A single glutamate stands out on this target's surface. It sits on a strand, with an aspartate and another glutamate close by, and the three make a strongly acidic patch. Exonucleases commonly use clustered acids like these to hold catalytic metal ions. The target is a bacterial exonuclease domain-containing protein, and the binder is a nanobody.

Target sequence: MRQIVLDTETTGLEADQGHRIIEIGCLELKDRRQTGHNFWHYLNPDREIDAGAIAVHGLTNEFLADKPRFSMLAKELWDYLAGA

Starting nanobody: QVQLQESGGGLVQAGGSLRLSCAASGSIFGIRNMGWYRQAPGKQRELVAAILSDGATPYANSVKGRFTISRDNAANTVYLQMNSLKPEDTAVYYCNVNIRRGPVSKSYYWGQGTQVTVSS

Predicted complex (target, then binder):
């Protein structure tokens, strides 16, 4: 049985503030064992990250400036989750 | 596991200075940030300062210009230099580390806290 464990970081936690994903991590399990086929990317949110969020996750706008935007990875993520 | 050893707290008069230290030991690879939080009686814990893996140093507005965070990478130790202390800085100060070792492997470790008391 294939399972995907997914975790994200965002620009902040407050609902309805337009927060965006800045890091996506996916770990693939098959028969309760890690396969090593992971999906792990940083994303440029193209907006300011809340200072409180930076203090928790350590990711800054400067670090993320040269990372792809979510739209550039959306198909790859979908394929990873589906082709599971 | 990660152990955090805090030191440097104490009693000081207003206008004085203290330097806090926090040494990280154990399974310490993958440290993304180290930082200081504080909690005064009856209040929520709040961020004071952090130093991130890219070198950025966010500070709470209430301490900007008075506090400086720094890190000794060889010793995995973070310091907080606290100058121009005010009675409102009185709190227990906690060291924190954030470790990331894989796509979903996030861990946060906290020290036991060190008391800072600023008398007027």
């Amino acid at each position: 049985m294939r399972q995907i464990v997914l975790d994200t970081e965002t620009t902040g936690l407050e609902a309805d503030q337009g927060h965006r994903i800045i890091e996506i991590g996916c770990l693939e399990l098959k028969d309760r064992r890690q396969t090593g086929h992971n999906f792990w990317h940083y994303l440029n949110p193209d907006r300011e990250i809340d200072a409180g969020a930076i203090a928790v996750h350590g990711l800054t706008n400067e670090f993320l400036a040269d990372k792809p935007r979510f739209s550039m990875l959306a198909k790859e993520l979908w394929d990873y989750l589906a082709g599971a | 596991q990660v152990q955090l050893q805090e030191s440097g707290g104490g009693l000081v008069q207003a206008g004085g200075s203290l330097r806090l230290s926090c040494a990280a030991s154990g399974s310490i690879f993958g440290i993304r940030n180290m930082g200081w939080y504080r909690q005064a009686p009856g209040k929520q814990r709040e961020l004071v300062a952090a130093i991130l893996s890219d070198g950025a140093t966010p500070y709470a507005n209430s301490v900007k210009g008075r506090f400086t965070i720094s890190r000794d990478n060889a010793a995995n130790t973070v310091y907080l230099q606290m100058n121009s202390l005010k009675p409102e800085d009185t709190a227990v100060y906690y060291c924190n580390v954030n470790i990331r070792r894989g796509p979903v492997s996030k861990s946060y470790y906290w020290g036991q806290g060190t008391q800072v008391t600023v008398s007027s």

The glutamate is E23, and its acidic neighbours are D7 and E9. To one side lies a greasier strand region, with G25, C26, L27 and W40. To the other, a helix from A51 to H57 offers small and oily side chains, then runs into a loop at G58. Every structure here is a computed model, and computation also judged whether each change strengthened, weakened or preserved binding.

In the starting design, R32 (CDR1) and R100 (CDR3) both formed salt bridges with E23. K106 paired with D7 and E9, P103 and V104 covered the greasy strands, and L52 and N98 met the helix side.

## Candidate 1: P58I, R101W, S105E

This trio of substitutions, one in CDR2 and two in CDR3, was predicted to be helpful, and it became the current lead. P58 had only grazed the target's I54, while I58 rested against I54 and A55. W101 and E105 made just slight contacts. Elsewhere, R32 gained a hydrogen bond to Y42 and R100 a salt bridge with D7. The larger oily side chain at 58 probably suits the helix, but the three changes were not separated.

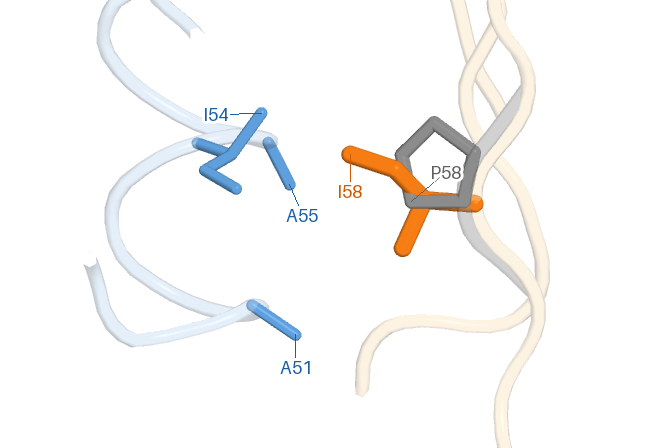
P58I in close-up, with the old side chain in gray, the new one in orange and the target's A51, I54 and A55 in blue. Dashes in these pictures mark polar contacts in a single prediction; the text goes by what most predictions agree on, which may be fewer bonds.

## Candidate 2: R32K, N33K, G102Q

Two CDR1 substitutions and one in CDR3 were together predicted to be very harmful, so the lead stood. R32 had bridged E23 and bonded to Y42, and N33 had sat lightly along the helix from I54 to G58. With the changes in place, the model could not settle on a binding arrangement. K33 may be the awkward one, since it brings a charge to a largely oily stretch.

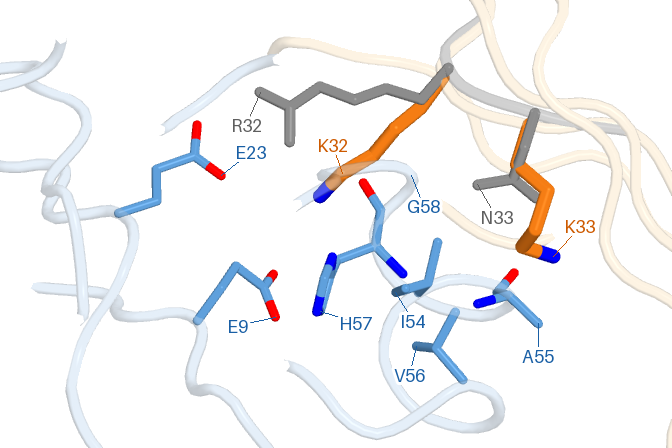
R32K and N33K laid onto the earlier design's pose, near the target's E9, E23, I54, A55, V56, H57 and G58.

## Candidate 3: W101R, S107Y

Restoring the original arginine at 101 and placing a tyrosine at 107, both in CDR3, was predicted to be helpful, and this became the current lead. Neither new side chain made a firm contact with the target. Nearby, N33 gained a hydrogen bond to the backbone of V56, while R100 lost its contact with W40. These shifts do not clearly explain the gain.

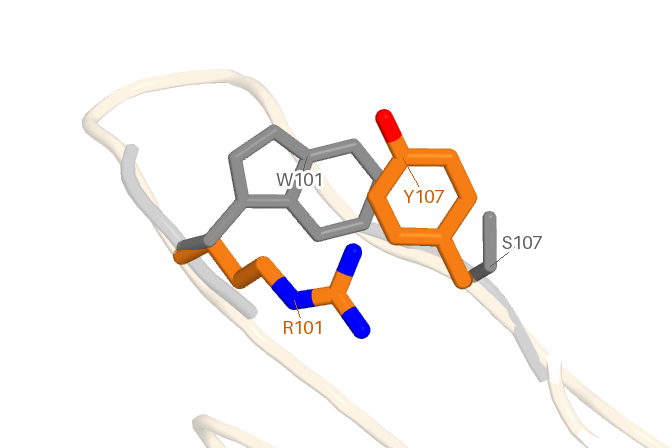
W101R and S107Y in close-up, with no target residue near enough to be drawn.

## Candidate 4: R32Y, I58L

Exchanging the CDR1 arginine for tyrosine and the CDR2 isoleucine for leucine was predicted to be very harmful; the lead was kept. R32 had held E23, Y42 and the backbone of H57, whereas Y32 held nothing steadily. L58 still met I54 and also reached A55. K106 picked up a salt bridge with E23, but that evidently did not compensate. The likeliest reason is the loss of a positive charge beside E23.

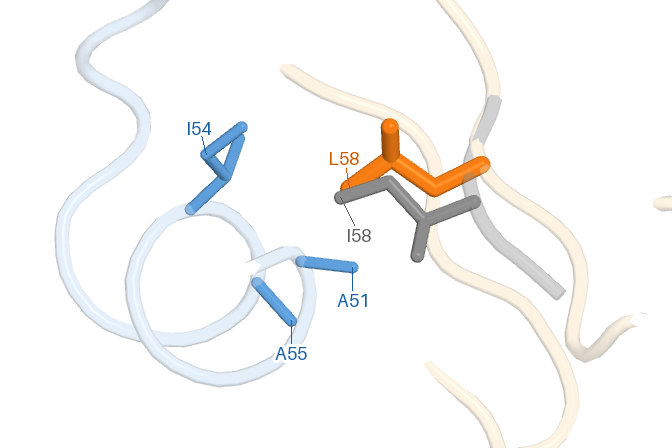
I58L in close-up, beside the target's A51, I54 and A55.

## Candidate 5: R100F, Y108R

These two CDR3 substitutions were predicted to be harmful, though less severely than the previous pair, and the lead did not change. R100 had bridged E9 and E23; F100 rested against H57 instead. R108 kept the contact with V56 that Y108 had made. R32 also lost its links to E23 and Y42. An uncharged ring cannot replace arginine's pairing with acids, which probably contributed.

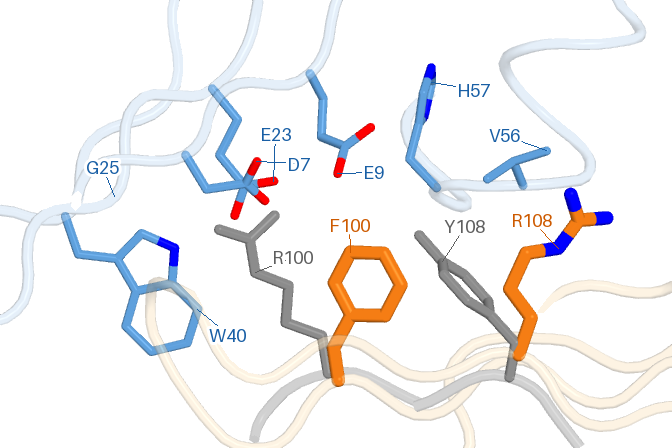
R100F and Y108R in close-up, with the target's D7, E9, E23, G25, W40, V56 and H57.

## Candidate 6: R32Y, I58Y, P103F

One substitution in each CDR added up to a change predicted to be very harmful, and the lead remained. Y32 this time found a place against V56, H57 and G58 but lost the bridge to E23. Y58 kept its contact with I54. P103 had covered G25, C26, L27, N38 and W40; F103 gave up C26, L27 and N38 and lay near D7 and E23. A bulky ring may fit that strand pocket less well than compact proline.

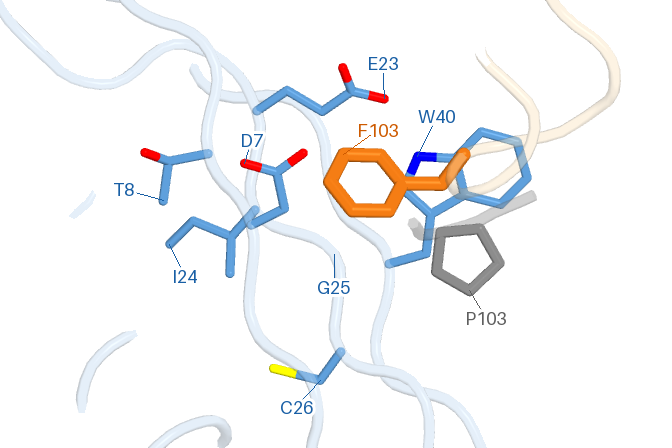
P103F in close-up, with the target's D7, T8, E23, I24, G25, C26 and W40.

## Candidate 7: L52G, P103A, Y108T

Trimming three side chains, one in CDR2 and two in CDR3, was predicted to be very harmful, leaving the lead in place. L52 had rested against I54 and G58, P103 against the strands, and Y108 against V56. Their replacements made no firm contact, and the whole binder took a different position on the target. Losing so much oily surface at once is a plausible cause.

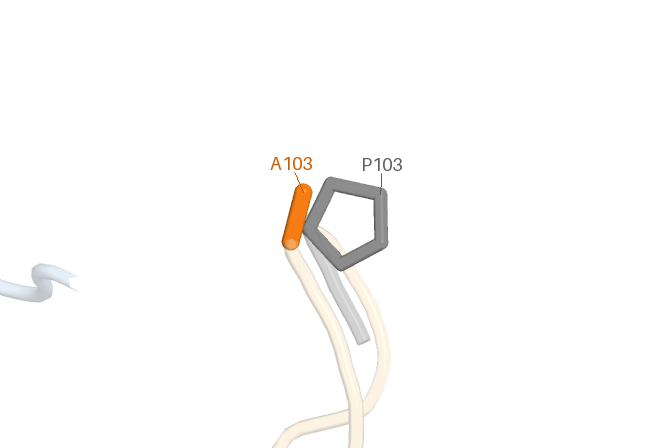
P103A, with the old binder laid onto the new pose and no target residue near enough to be drawn.

## Candidate 8: N33A, E105S, Y108S

A smaller CDR1 residue, a return to the original serine at 105 and a serine at 108 were predicted to be helpful together, and this became the current lead. N33 had bonded to the backbone of A55 and V56; A33 simply rested against A55. S108 gave up the contact with V56, but N98 now reached that residue, and R100 regained W40. Small, uncharged A33 seems to suit the helix, though no candidate tested it alone.

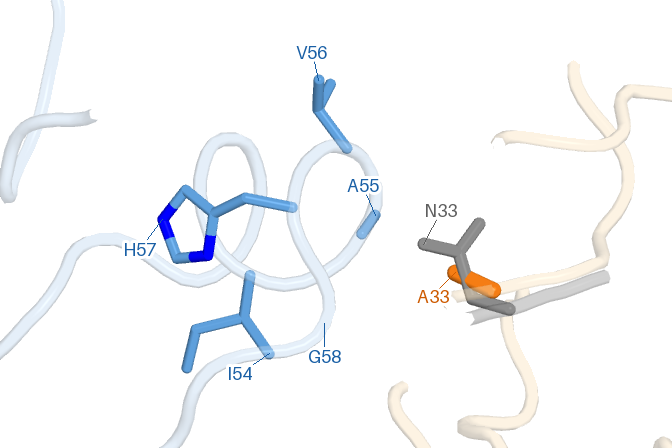
N33A in close-up, with the target's I54, A55, V56, H57 and G58.

## Candidate 9: R32I, N98D, G102I

This set, one substitution in CDR1 and two in CDR3, was predicted to be very harmful, so the lead held. R32 had bridged E23, bonded to Y42 and the backbone of H57, and lain against H57. N98 had bonded to the backbone of A55. No reliable placement came out of the modelling. Isoleucine cannot pair with E23, and D98 adds a negative charge to a site already rich in acids.

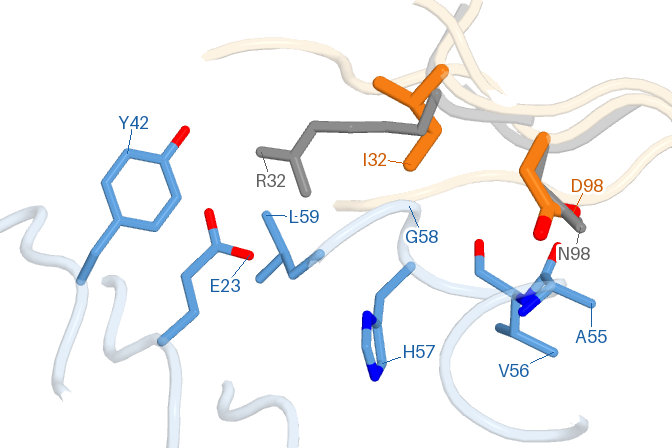
R32I and N98D laid onto the earlier design's pose, near the target's E23, Y42, A55, V56, H57, G58 and L59.

## Candidate 10: R32S, G102R, P103K

Moving positive charge out of CDR1 and into CDR3 was predicted to be very harmful, and the lead was unchanged. S32 is too short and neutral to replace R32's salt bridge. K103 put a charged chain where P103 had covered G25, C26, N38 and W40. Again the binder had no dependable position, so which substitution mattered most is unknown.

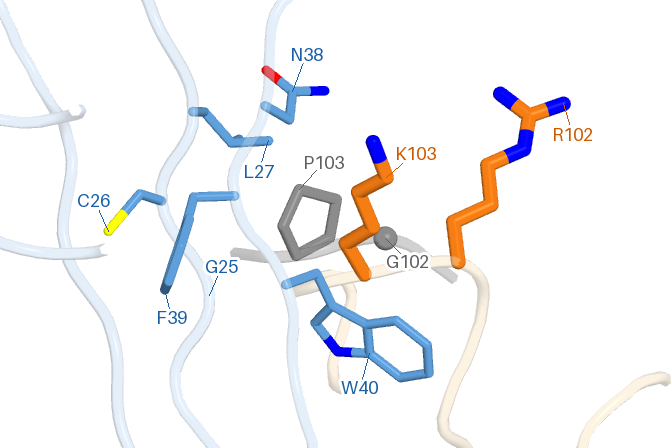
P103K and G102R in close-up, with the target's G25, C26, L27, N38, F39 and W40.

## Candidate 11: A33G, P103V, V104T

Three modest-looking substitutions, one in CDR1 and two in CDR3, were predicted to be very harmful, and the lead stayed. V103 touched the same four residues as P103. G33 only brushed A55, and T104 kept V5 and D7 but lost C26 and L27. Threonine's polarity may be a poor match for that oily corner, though the contacts hardly account for so large a drop.

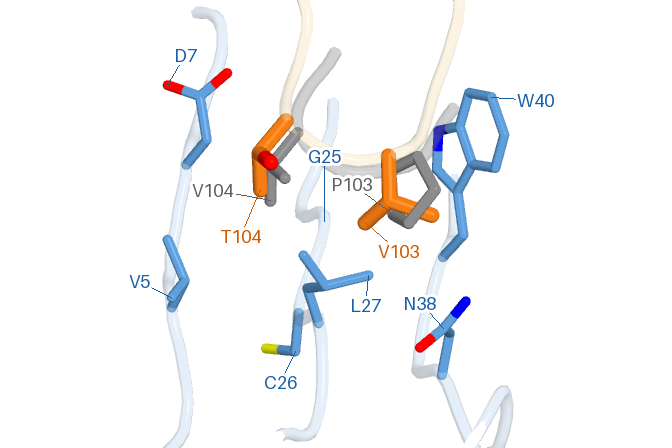
P103V and V104T in close-up, with the target's V5, D7, G25, C26, L27, N38 and W40.

## Candidate 12: R32F, R100K

Altering both arginines that face E23 was predicted to be very harmful, and the lead was retained. F32 lay against V56, H57 and G58 but had no polar link to the target. K100 kept E23 and W40 but lost its bridges to D7 and E9. With one positive charge gone and the other reaching fewer acids, weaker pairing is the likely reason.

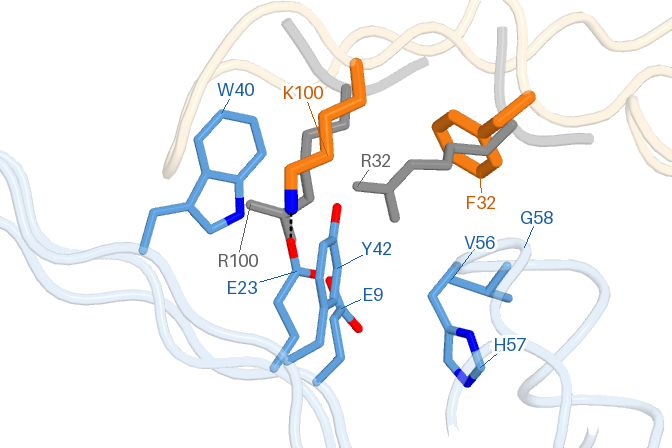
R32F and R100K in close-up, with the target's E9, E23, W40, Y42, V56, H57 and G58.

## Candidate 13: N98A, P103L, V104T

This CDR3 trio was predicted to be very harmful, so the lead stood. A98 still met V56 but lost the hydrogen bond to the backbone of A55, which alanine's side chain cannot make. L103 kept most of proline's contacts, and T104 was left with only L27. R32 lost Y42, and R100 lost D7. The damage was spread too widely to assign to one change.

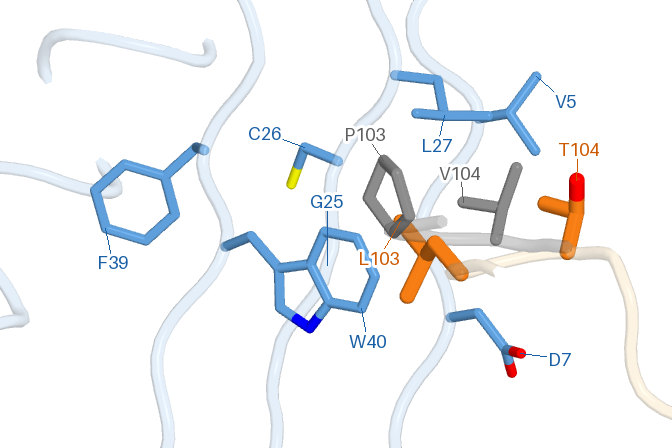
P103L and V104T in close-up, with the target's V5, D7, G25, C26, L27, F39 and W40.

## Candidate 14: L52M, I58Y, R100Y

Two CDR2 substitutions plus one in CDR3 were predicted to be very harmful, and the lead remained. In the lead, R100 bridged D7, E9 and E23, while L52 and I58 rested against I54. The model found no settled arrangement for the new version. Tyrosine carries no positive charge for the three acids, which may be the largest single loss.

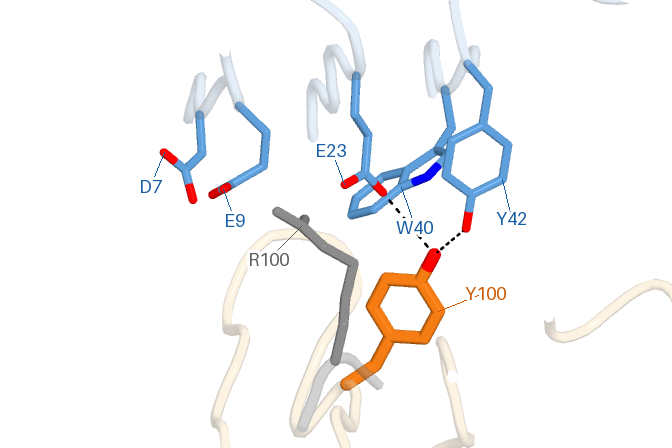
R100Y in close-up, with the target's D7, E9, E23, W40 and Y42.

## Candidate 15: A33S, A50K

Exchanging two small alanines, in CDR1 and CDR2, was predicted to be very harmful; the lead did not move. Both had rested against A55. S33 lost that contact, and K50 formed a hydrogen bond to A55's backbone instead. L47 also drew away from A55, and L52 from I54. A long charged chain probably disturbs this tight, oily patch.

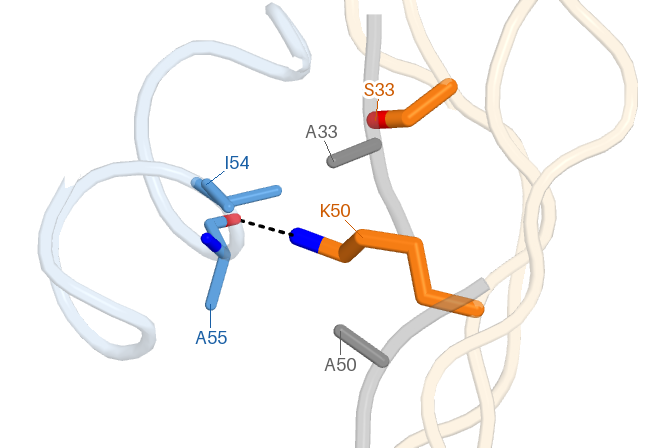
A50K and A33S in close-up, with the target's I54 and A55.

## Candidate 16: A33Q, L52R, I58L

Three substitutions facing the helix were predicted to be very harmful, and the lead was kept. A33, L52 and I58 had formed a continuous oily surface over I54, A55 and G58. Q33 is larger and polar, and R52 is charged, so both probably clash in character with that surface. No trustworthy pose emerged.

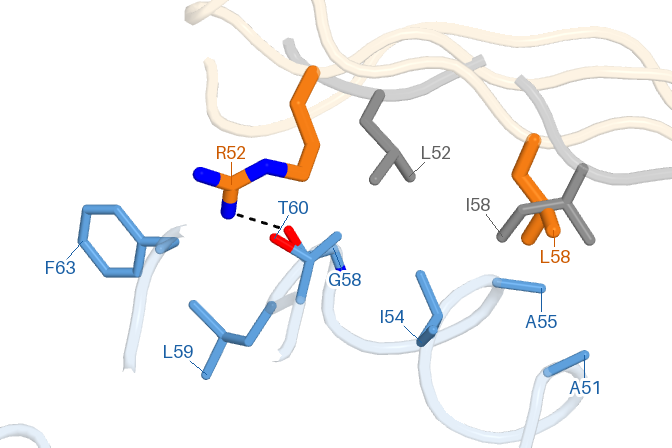
L52R and I58L in close-up, with the target's A51, I54, A55, G58, L59, T60 and F63.

## Candidate 17: A33T, P103L

This CDR1 and CDR3 pair was predicted to be very harmful, leaving the lead as it was. T33 kept A55 and even added a hydrogen bond to its backbone. L103 held L27, N38 and W40 but lost G25 and C26. Most strikingly, R32 lost E23 and Y42. Bulkier side chains at both positions may have shifted the binder slightly, at the expense of that salt bridge.

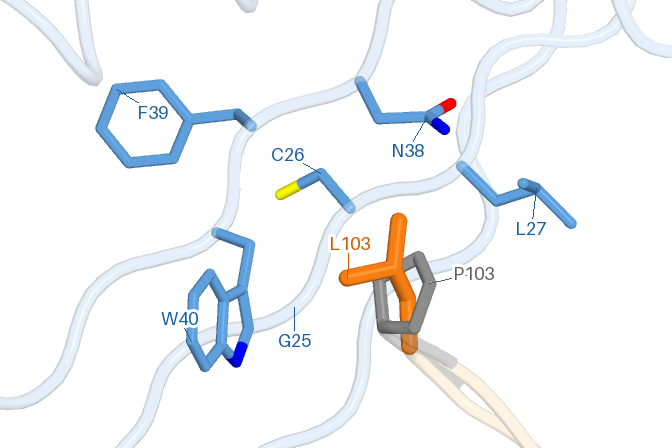
P103L in close-up, with the target's G25, C26, L27, N38, F39 and W40.

## Candidate 18: R32K, R100P, V104I

The last set, one substitution in CDR1 and two in CDR3, was predicted to be very harmful. K32 kept a positive charge, but P100 removed the one that had bridged D7, E9 and E23. V104I was a mild change in character, from one oily residue to a slightly larger one. The model gave no firm placement, and losing R100's charge is the most plausible reason.

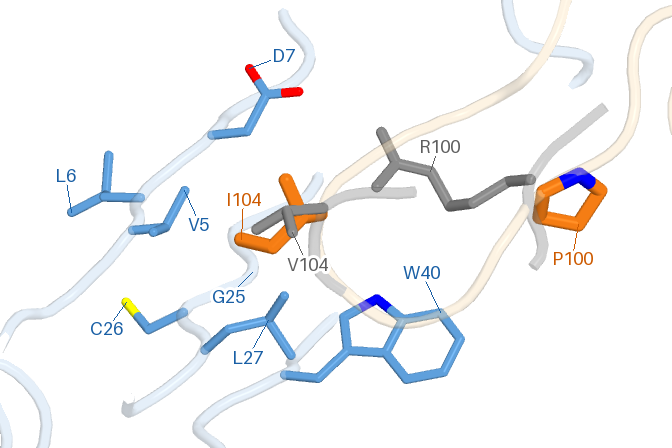
V104I and R100P in close-up, with the target's V5, L6, D7, G25, C26, L27 and W40.

## The final design

The lead from candidate 8 was never displaced. It differs from the start by N33A, P58I, S107Y and Y108S, and is predicted to be far better than the starting nanobody.

Final design: QVQLQESGGGLVQAGGSLRLSCAASGSIFGIRAMGWYRQAPGKQRELVAAILSDGATIYANSVKGRFTISRDNAANTVYLQMNSLKPEDTAVYYCNVNIRRGPVSKYSYWGQGTQVTVSS

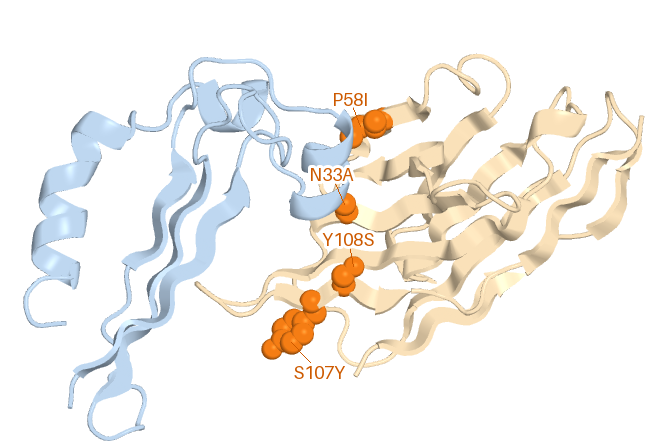
The whole final complex, with the target in pale blue, the binder in pale orange and the side chains that differ from the start as orange spheres.

## What this target wants from a binder

The predictions favor positive charge facing the acids. R32 and R100 share E23, R100 also reaches D7 and E9, and K106 supports them. Every candidate that altered R32 or R100 fared worse, including those with lysine, though always alongside other changes. Arginine is the safest choice at both positions.

Against the helix, the predictions favor small or oily side chains: alanine at 33 and 50, leucine at 52 and isoleucine at 58. Charged residues at 33, 50 and 52 appeared only in failing sets. Leucine and tyrosine at 58 kept their contact with I54 wherever a pose was found, so their failures may belong to their partners.

Over the strands, keep P103 and V104. Six sets replaced the proline and three the valine, and all failed, even when many contacts survived. N98 also deserves keeping for its hydrogen bond to the helix backbone. Positions 101, 105 and 107 made little or no contact, so the interface offers little guidance there. What to avoid, above all, is giving up the arginines or putting charge against the oily helix.